The target is a DUF4180 domain-containing protein from Betaproteobacteria. Its binding site combines a strand near the N-terminus with the face of a neighbouring helix.

Target sequence: MQQTGLIECRAGVQRLEQALELVALCGEHDAPRLLLLEDALPADFFELSSRFAGEFIQKLVNYRIAVAGVFADGNAHGERFGEYLREARHGRQFRAFDEREAALTWLAAQH

Starting 74-residue minibinder: SNKLELLIMKEYKDEGKGAVVNASGLLVIDLENKRGKLELSIEKKNASPEFVREAAEDMIAAAKRVFERAIRNN

Folding the sequences together gives this model.
Amino acid sequence: MQQTGLIECRAGVQRLEQALELVALCGEHDAPRLLLLEDALPADFFELSSRFAGEFIQKLVNYRIAVAGVFADGNAHGERFGEYLREARHGRQFRAFDEREAALTWLAAQH
Amino acid sequence: SNKLELLIMKEYKDEGKGAVVNASGLLVIDLENKRGKLELSIEKKNASPEFVREAAEDMIAAAKRVFERAIRNN
């Protein structure tokens, strides 16, 4: 039985420690591809001074998980977060997208 | 509430036979109440009942292990 997998996080990220729970889930399903919907992310993710986004994403990519985030309006969370997203649109380990289907297509191409 | 909602999407292929199972599981973990819910959806093409069963069992077992780890750690 040959399998490939992807995990989409739809709601409920509240604490940095949950990055390790997502790592465990990706490992159990042999699914090193993770999609984050913006509605799943806590307010601290969008406040760069909290360092939540950097630490959360770094933990995931340290375990070699390809991570995509979907943000329908990249300016909705202020100028500073908007700048972060503009850089992330070109990321290799974490990449930001406007639309879910584009993120899924990119994730499917990752190994 | 401290509910984590995850959609697990997996494709299972039989070696060279054209058999495919596409499974998706919506896993909701309620850490406060130590409850979990898995809603499993399966679509098949050219897959025997046994192949479908194996794919479903793989999804359920992995979801169960993740749920148990999550509630143990919180």

The binder's first strand pairs with target Q2 to A11, while its helix lies against target A24, L25, E28 and H29. Every structure and outcome here comes from computation rather than measurement. Mutations always refer to the binder and are made on the template, the best design so far.

Binder M9 pairs its backbone with target L6 and packs against it, while helix residue E54 touches target M1. Is there any predicted binding benefit from M9L+E54W?

No benefit, no harm. L9 and W54 keep those contacts, although binder A62 loses target H29. Leucine seems an adequate hydrophobic substitute for methionine, and the start remains the template.

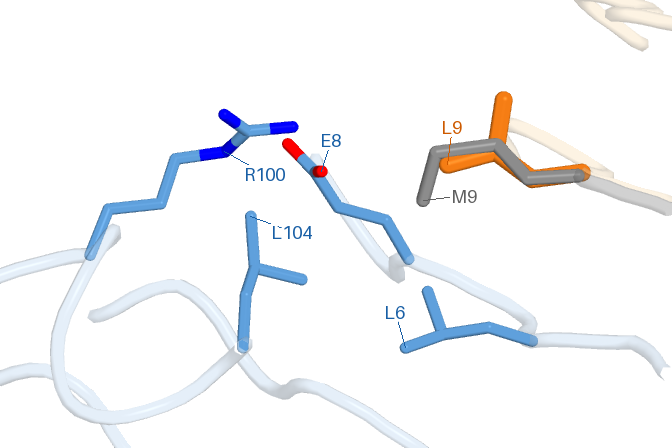
M9L near target L6, E8, R100 and L104, with the old side chain gray, the new one orange and target residues blue. The close-ups each come from a single predicted structure, whose polar contacts are dashed; the text counts only contacts that most of the models share.

M9F+L31N changes the same partner of target L6, along with a loop residue that has no consistent target contact. Does it hurt or help predicted binding?

It hurts badly, and the design is set aside. The binder can no longer be placed reliably, so there are no new contacts to inspect. A rigid ring may crowd the paired strands where leucine fits, but L31N could also contribute.

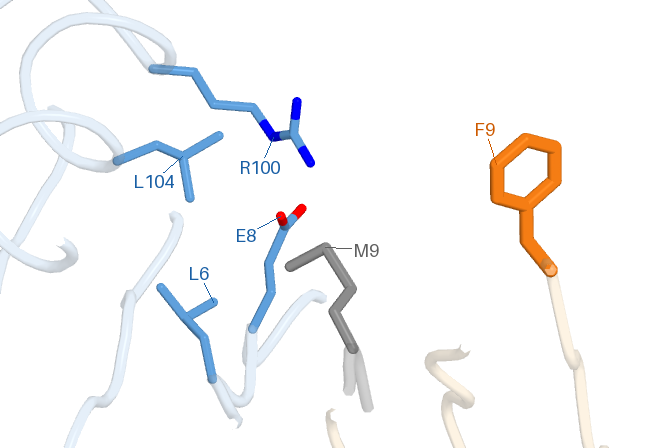
M9F overlaid on the template's pose, near target L6, E8, R100 and L104.

Binder D58, in the helix, only grazes target Q3. Which is predicted to bind more tightly, the D58G design or the template?

Neither; they look equivalent. G58 has no steady target contact, which suggests that the aspartate contributes little.

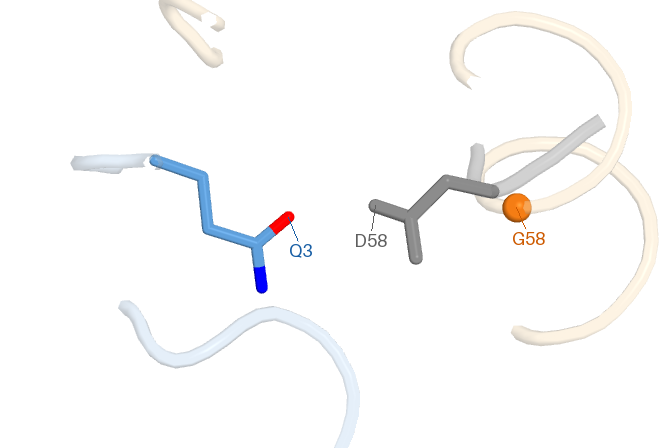
D58G beside target Q3.

Binder K13 pairs its backbone with target Q2, and helix residue R65 rests on target E28, forming a salt bridge. What is K13A+R65K expected to do to binding?

Likely nothing. A13 keeps the backbone bond, which needs no particular side chain. K65 only brushes target E28, so this salt bridge appears dispensable.

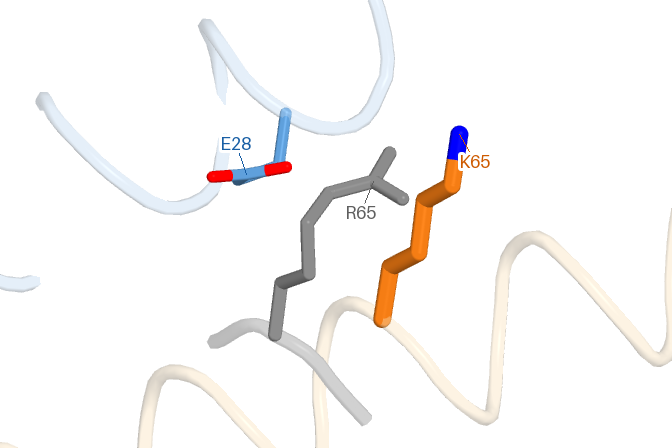
R65K beside target E28.

Binder loop residue L31 has no steady partner, while helix residue A62 sits against target H29. Does L31Q+A62H bring any predicted benefit?

None, but no harm either. Q31 skims target R15, Q18 and E21. H62 hydrogen-bonds to the backbone of target L25 and packs against target E28 and H29. Binder R69 loses its salt bridge to target E28, so gains and losses may cancel.

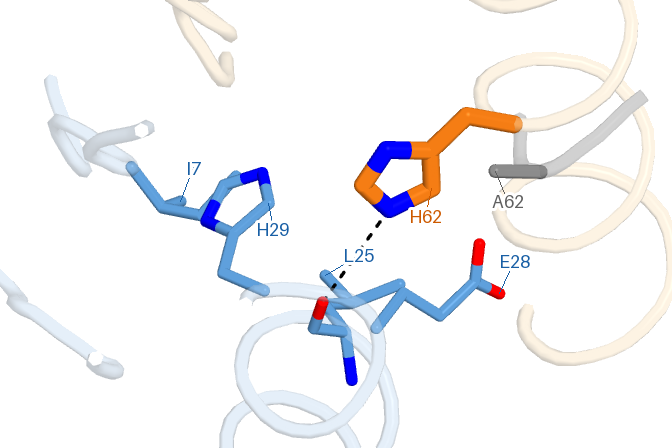
A62H among target I7, L25, E28 and H29.

Along the binder's strand, E11 pairs with target T4, and Y12 lies on target M1 and Q3. Does E11D+Y12H hurt or help modelled binding?

Neither. D11 keeps the backbone bond, and H12 retains only target Q3. Binder E15 gains a hydrogen bond to target Q2, while binder E54 and R65 lose packing. This end of the strand seems tolerant.

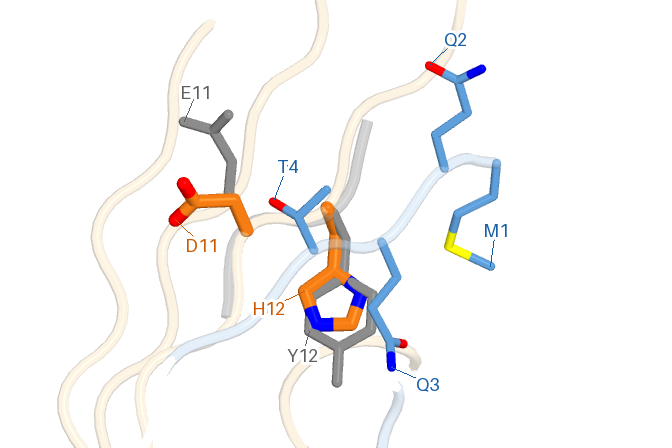
Y12H and E11D beside target M1, Q2, Q3 and T4.

In the binder's helix, F51 leans on target M1, and D58 just reaches target Q3. Between F51I+D58H and the template, which has the tighter predicted binding?

They look alike. H58 hydrogen-bonds to target Q3, I51 hardly meets target M1, and binder R65 loses its packing on target E28. Contacts with the target's N-terminal tip may be worth little.

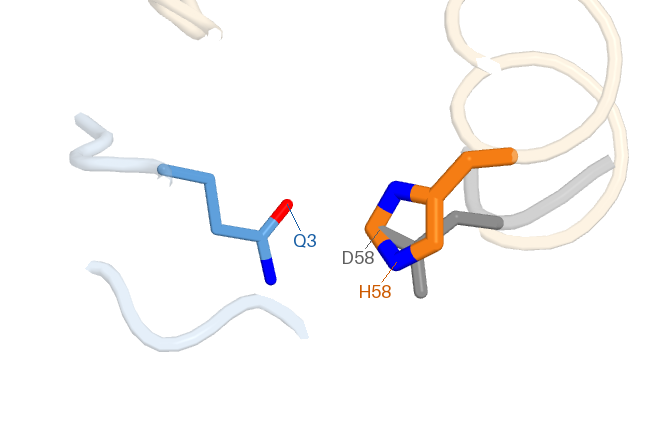
D58H beside target Q3.

Binder M9 meets target L6 through both backbone bonding and packing. What is M9L alone expected to do to binding?

Likely nothing. L9 loses the packing here but keeps the backbone bond, suggesting that strand pairing is the more important part.

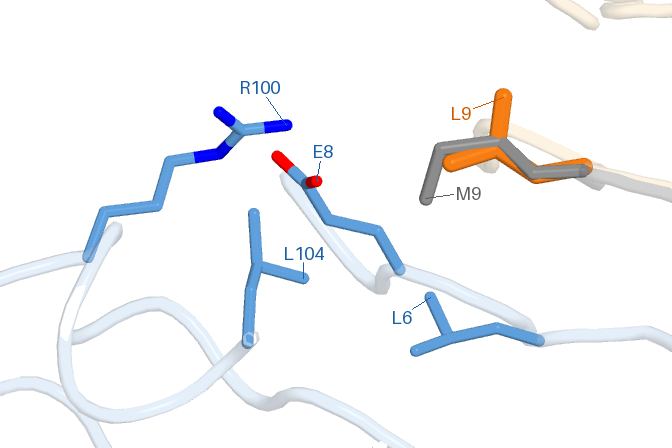
M9L near target L6, E8, R100 and L104.

Binder E5 pairs with and packs against target R10 and A11, while helix residue A55 grazes target M1. Is any binding benefit predicted from E5Y+A55V?

No gain and no loss. Y5 keeps the backbone bonds but stops packing on target R10, and V55 remains marginal. Binder K10 picks up target G5 as binder E54 loses target M1. The preserved pairing probably explains the tolerance.

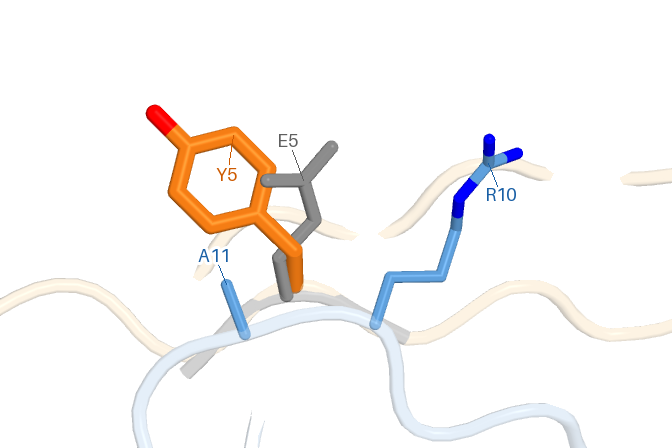
E5Y beside target R10 and A11.

Binder D58 lightly touches target Q3, while R69, further along the helix, lies on target A24 and forms a salt bridge with target E28. Does D58V+R69Y hurt or help predicted binding?

It does neither. V58 skims target M1 and Q3, and Y69 settles against target E21. The ring's packing may make up for the lost charge pair.

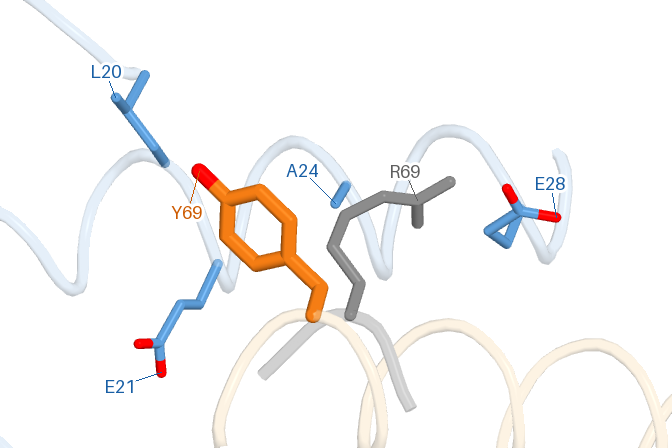
R69Y near target L20, E21, A24 and E28.

Binder strand residue L4 rests on target G12, and helix residue A70 has no steady contact. Which is computed to bind more tightly, L4D+A70I or the template?

Neither, so the start is still the template. D4 only brushes target A11 and G12, I70 finds no partner, and binder L7 gains packing on target R10. Hydrophobic contact at position 4 appears optional.

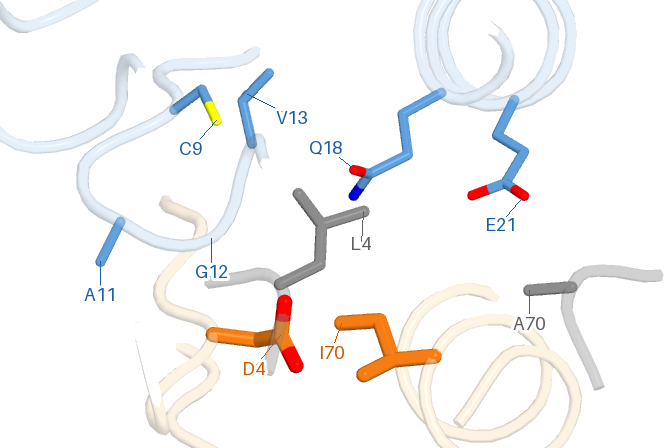
L4D and A70I with target C9, A11, G12, V13, Q18 and E21.

In the binder's helix, A62 touches target H29, and N73 makes no lasting contact. What is A62L+N73A expected to do to binding?

Likely enhance it, and this design becomes the template. L62 packs against target E28 and H29, A73 meets target E21, and binder L6 gains target I7. Leucine may fill the space between the helices, while alanine suits a helix better than asparagine does. Neither mutation can be credited alone.

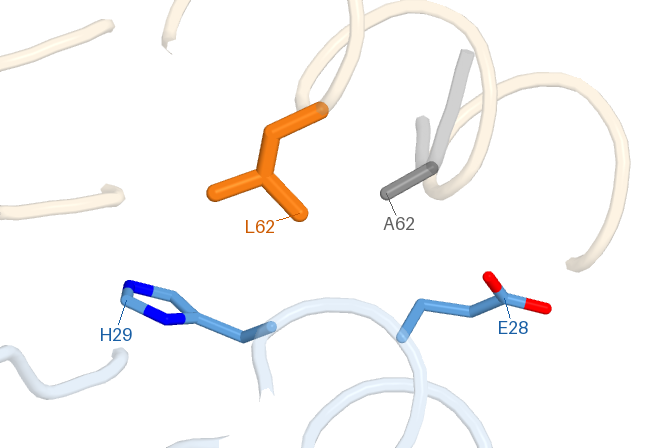
A62L beside target E28 and H29.

Binder R65 now holds target E28 through packing, a salt bridge and a hydrogen bond to its backbone. Is there any predicted benefit from R65P?

None. It is a liability and is dropped. P65 scarcely reaches target E28. Binder R69 loses its salt bridge and its packing on target L25, and binder A73 loses target E21. Since lysine is tolerated here with little contact, the likely cause is proline distorting the helix, as it lacks the backbone NH needed for helical hydrogen bonding.

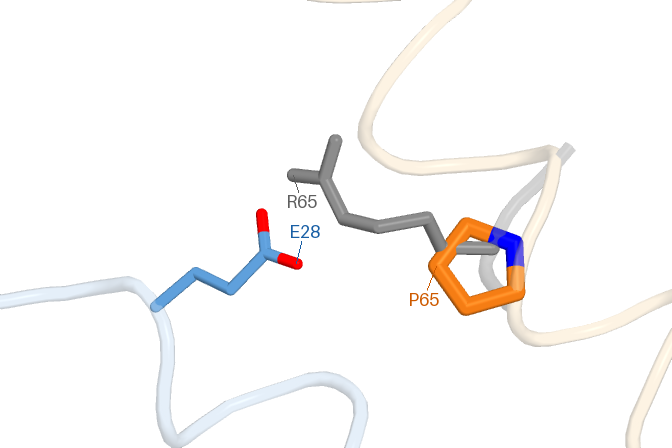
R65P beside target E28, with the template overlaid on the new pose.

Binder strand residue I8 lies against target H29. Does I8L hurt or help predicted binding?

It helps, and I8L joins the template. L8 keeps target H29 and adds target I7, although binder E54 loses target M1. Leucine is the same size as isoleucine but branches further from the backbone, which probably lets it reach the target's strand and helix together.

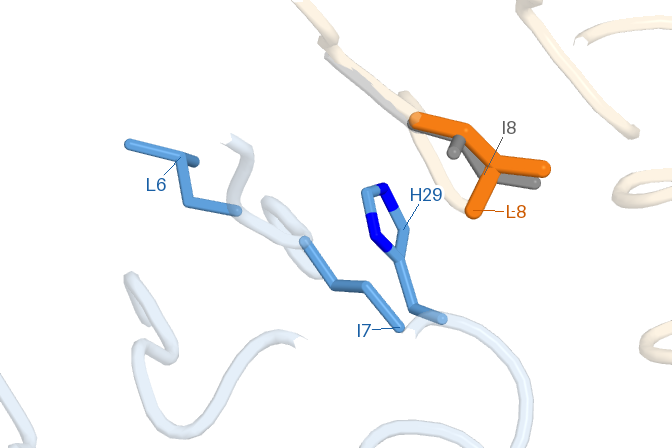
I8L among target L6, I7 and H29.

Binder L7 pairs with and packs against target E8, and binder E11 pairs with target T4. Which is predicted to bind more tightly, L7E+E11R or the template?

The template is, and it stays. Both backbone pairings survive, and E7 forms salt bridges with target R10 and R100. However, it loses the packing on target E8 and puts a negative charge beside that glutamate. These costs may outweigh the bridges, though R11 could share the blame.

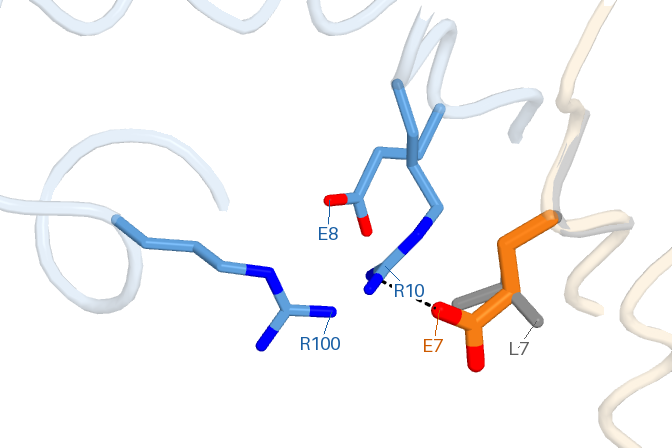
L7E near target E8, R10 and R100.

Binder strand residue K3 grazes target A11 and G12, and binder L62 rests on target H29. What is K3Y+L62E expected to do to binding?

Likely enhance it, and both mutations are kept. Y3 stays peripheral, while E62 both packs against and hydrogen-bonds to target H29. Binder E5 gains a salt bridge with target R10, binder K10 and M59 meet target T4 and H29 respectively, and binder N74 loses its hydrogen bond to target R15. A polar partner for the histidine is a plausible reason, but the two mutations are not tested separately.

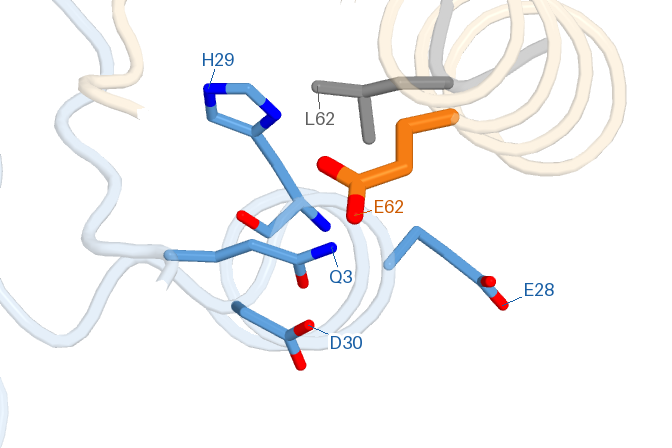
L62E among target Q3, E28, H29 and D30.

The best design overall carries K3Y+I8L+A62E+N73A and is predicted to bind far better than the start, with a confidently modelled interface.

Its sequence: SNYLELLLMKEYKDEGKGAVVNASGLLVIDLENKRGKLELSIEKKNASPEFVREAAEDMIAEAKRVFERAIRAN

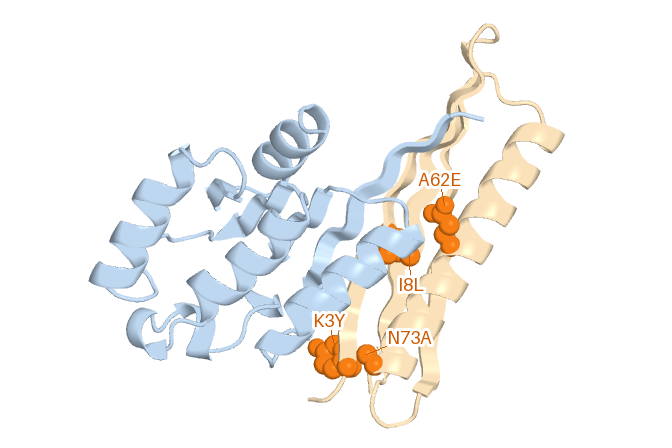
The final complex, with the target pale blue, the binder pale orange and side chains that differ from the start as orange spheres.

The predictions favor a binder whose strand positions 5, 7 and 9 pair through their backbones with target A11, R10, E8 and L6. Leucine suits position 7, methionine or leucine suits 9, and leucine at 8 reaches both target I7 and H29. That histidine is a hub, also contacted by binder M9, K10, M59 and E62. Position 62 appears to want a side chain that packs against it and hydrogen-bonds to it directly. Further along, an intact helix sets binder R65, V66, R69, A70 and A73 against target E21, A24, L25 and E28, combining small hydrophobic side chains with salt bridges that seem individually expendable.

The predictions argue against proline at binder position 65 and, less certainly because the mutations come in pairs, against an acid at 7 or an aromatic ring at 9. Reworking contacts around target M1 to Q3 makes little computed difference.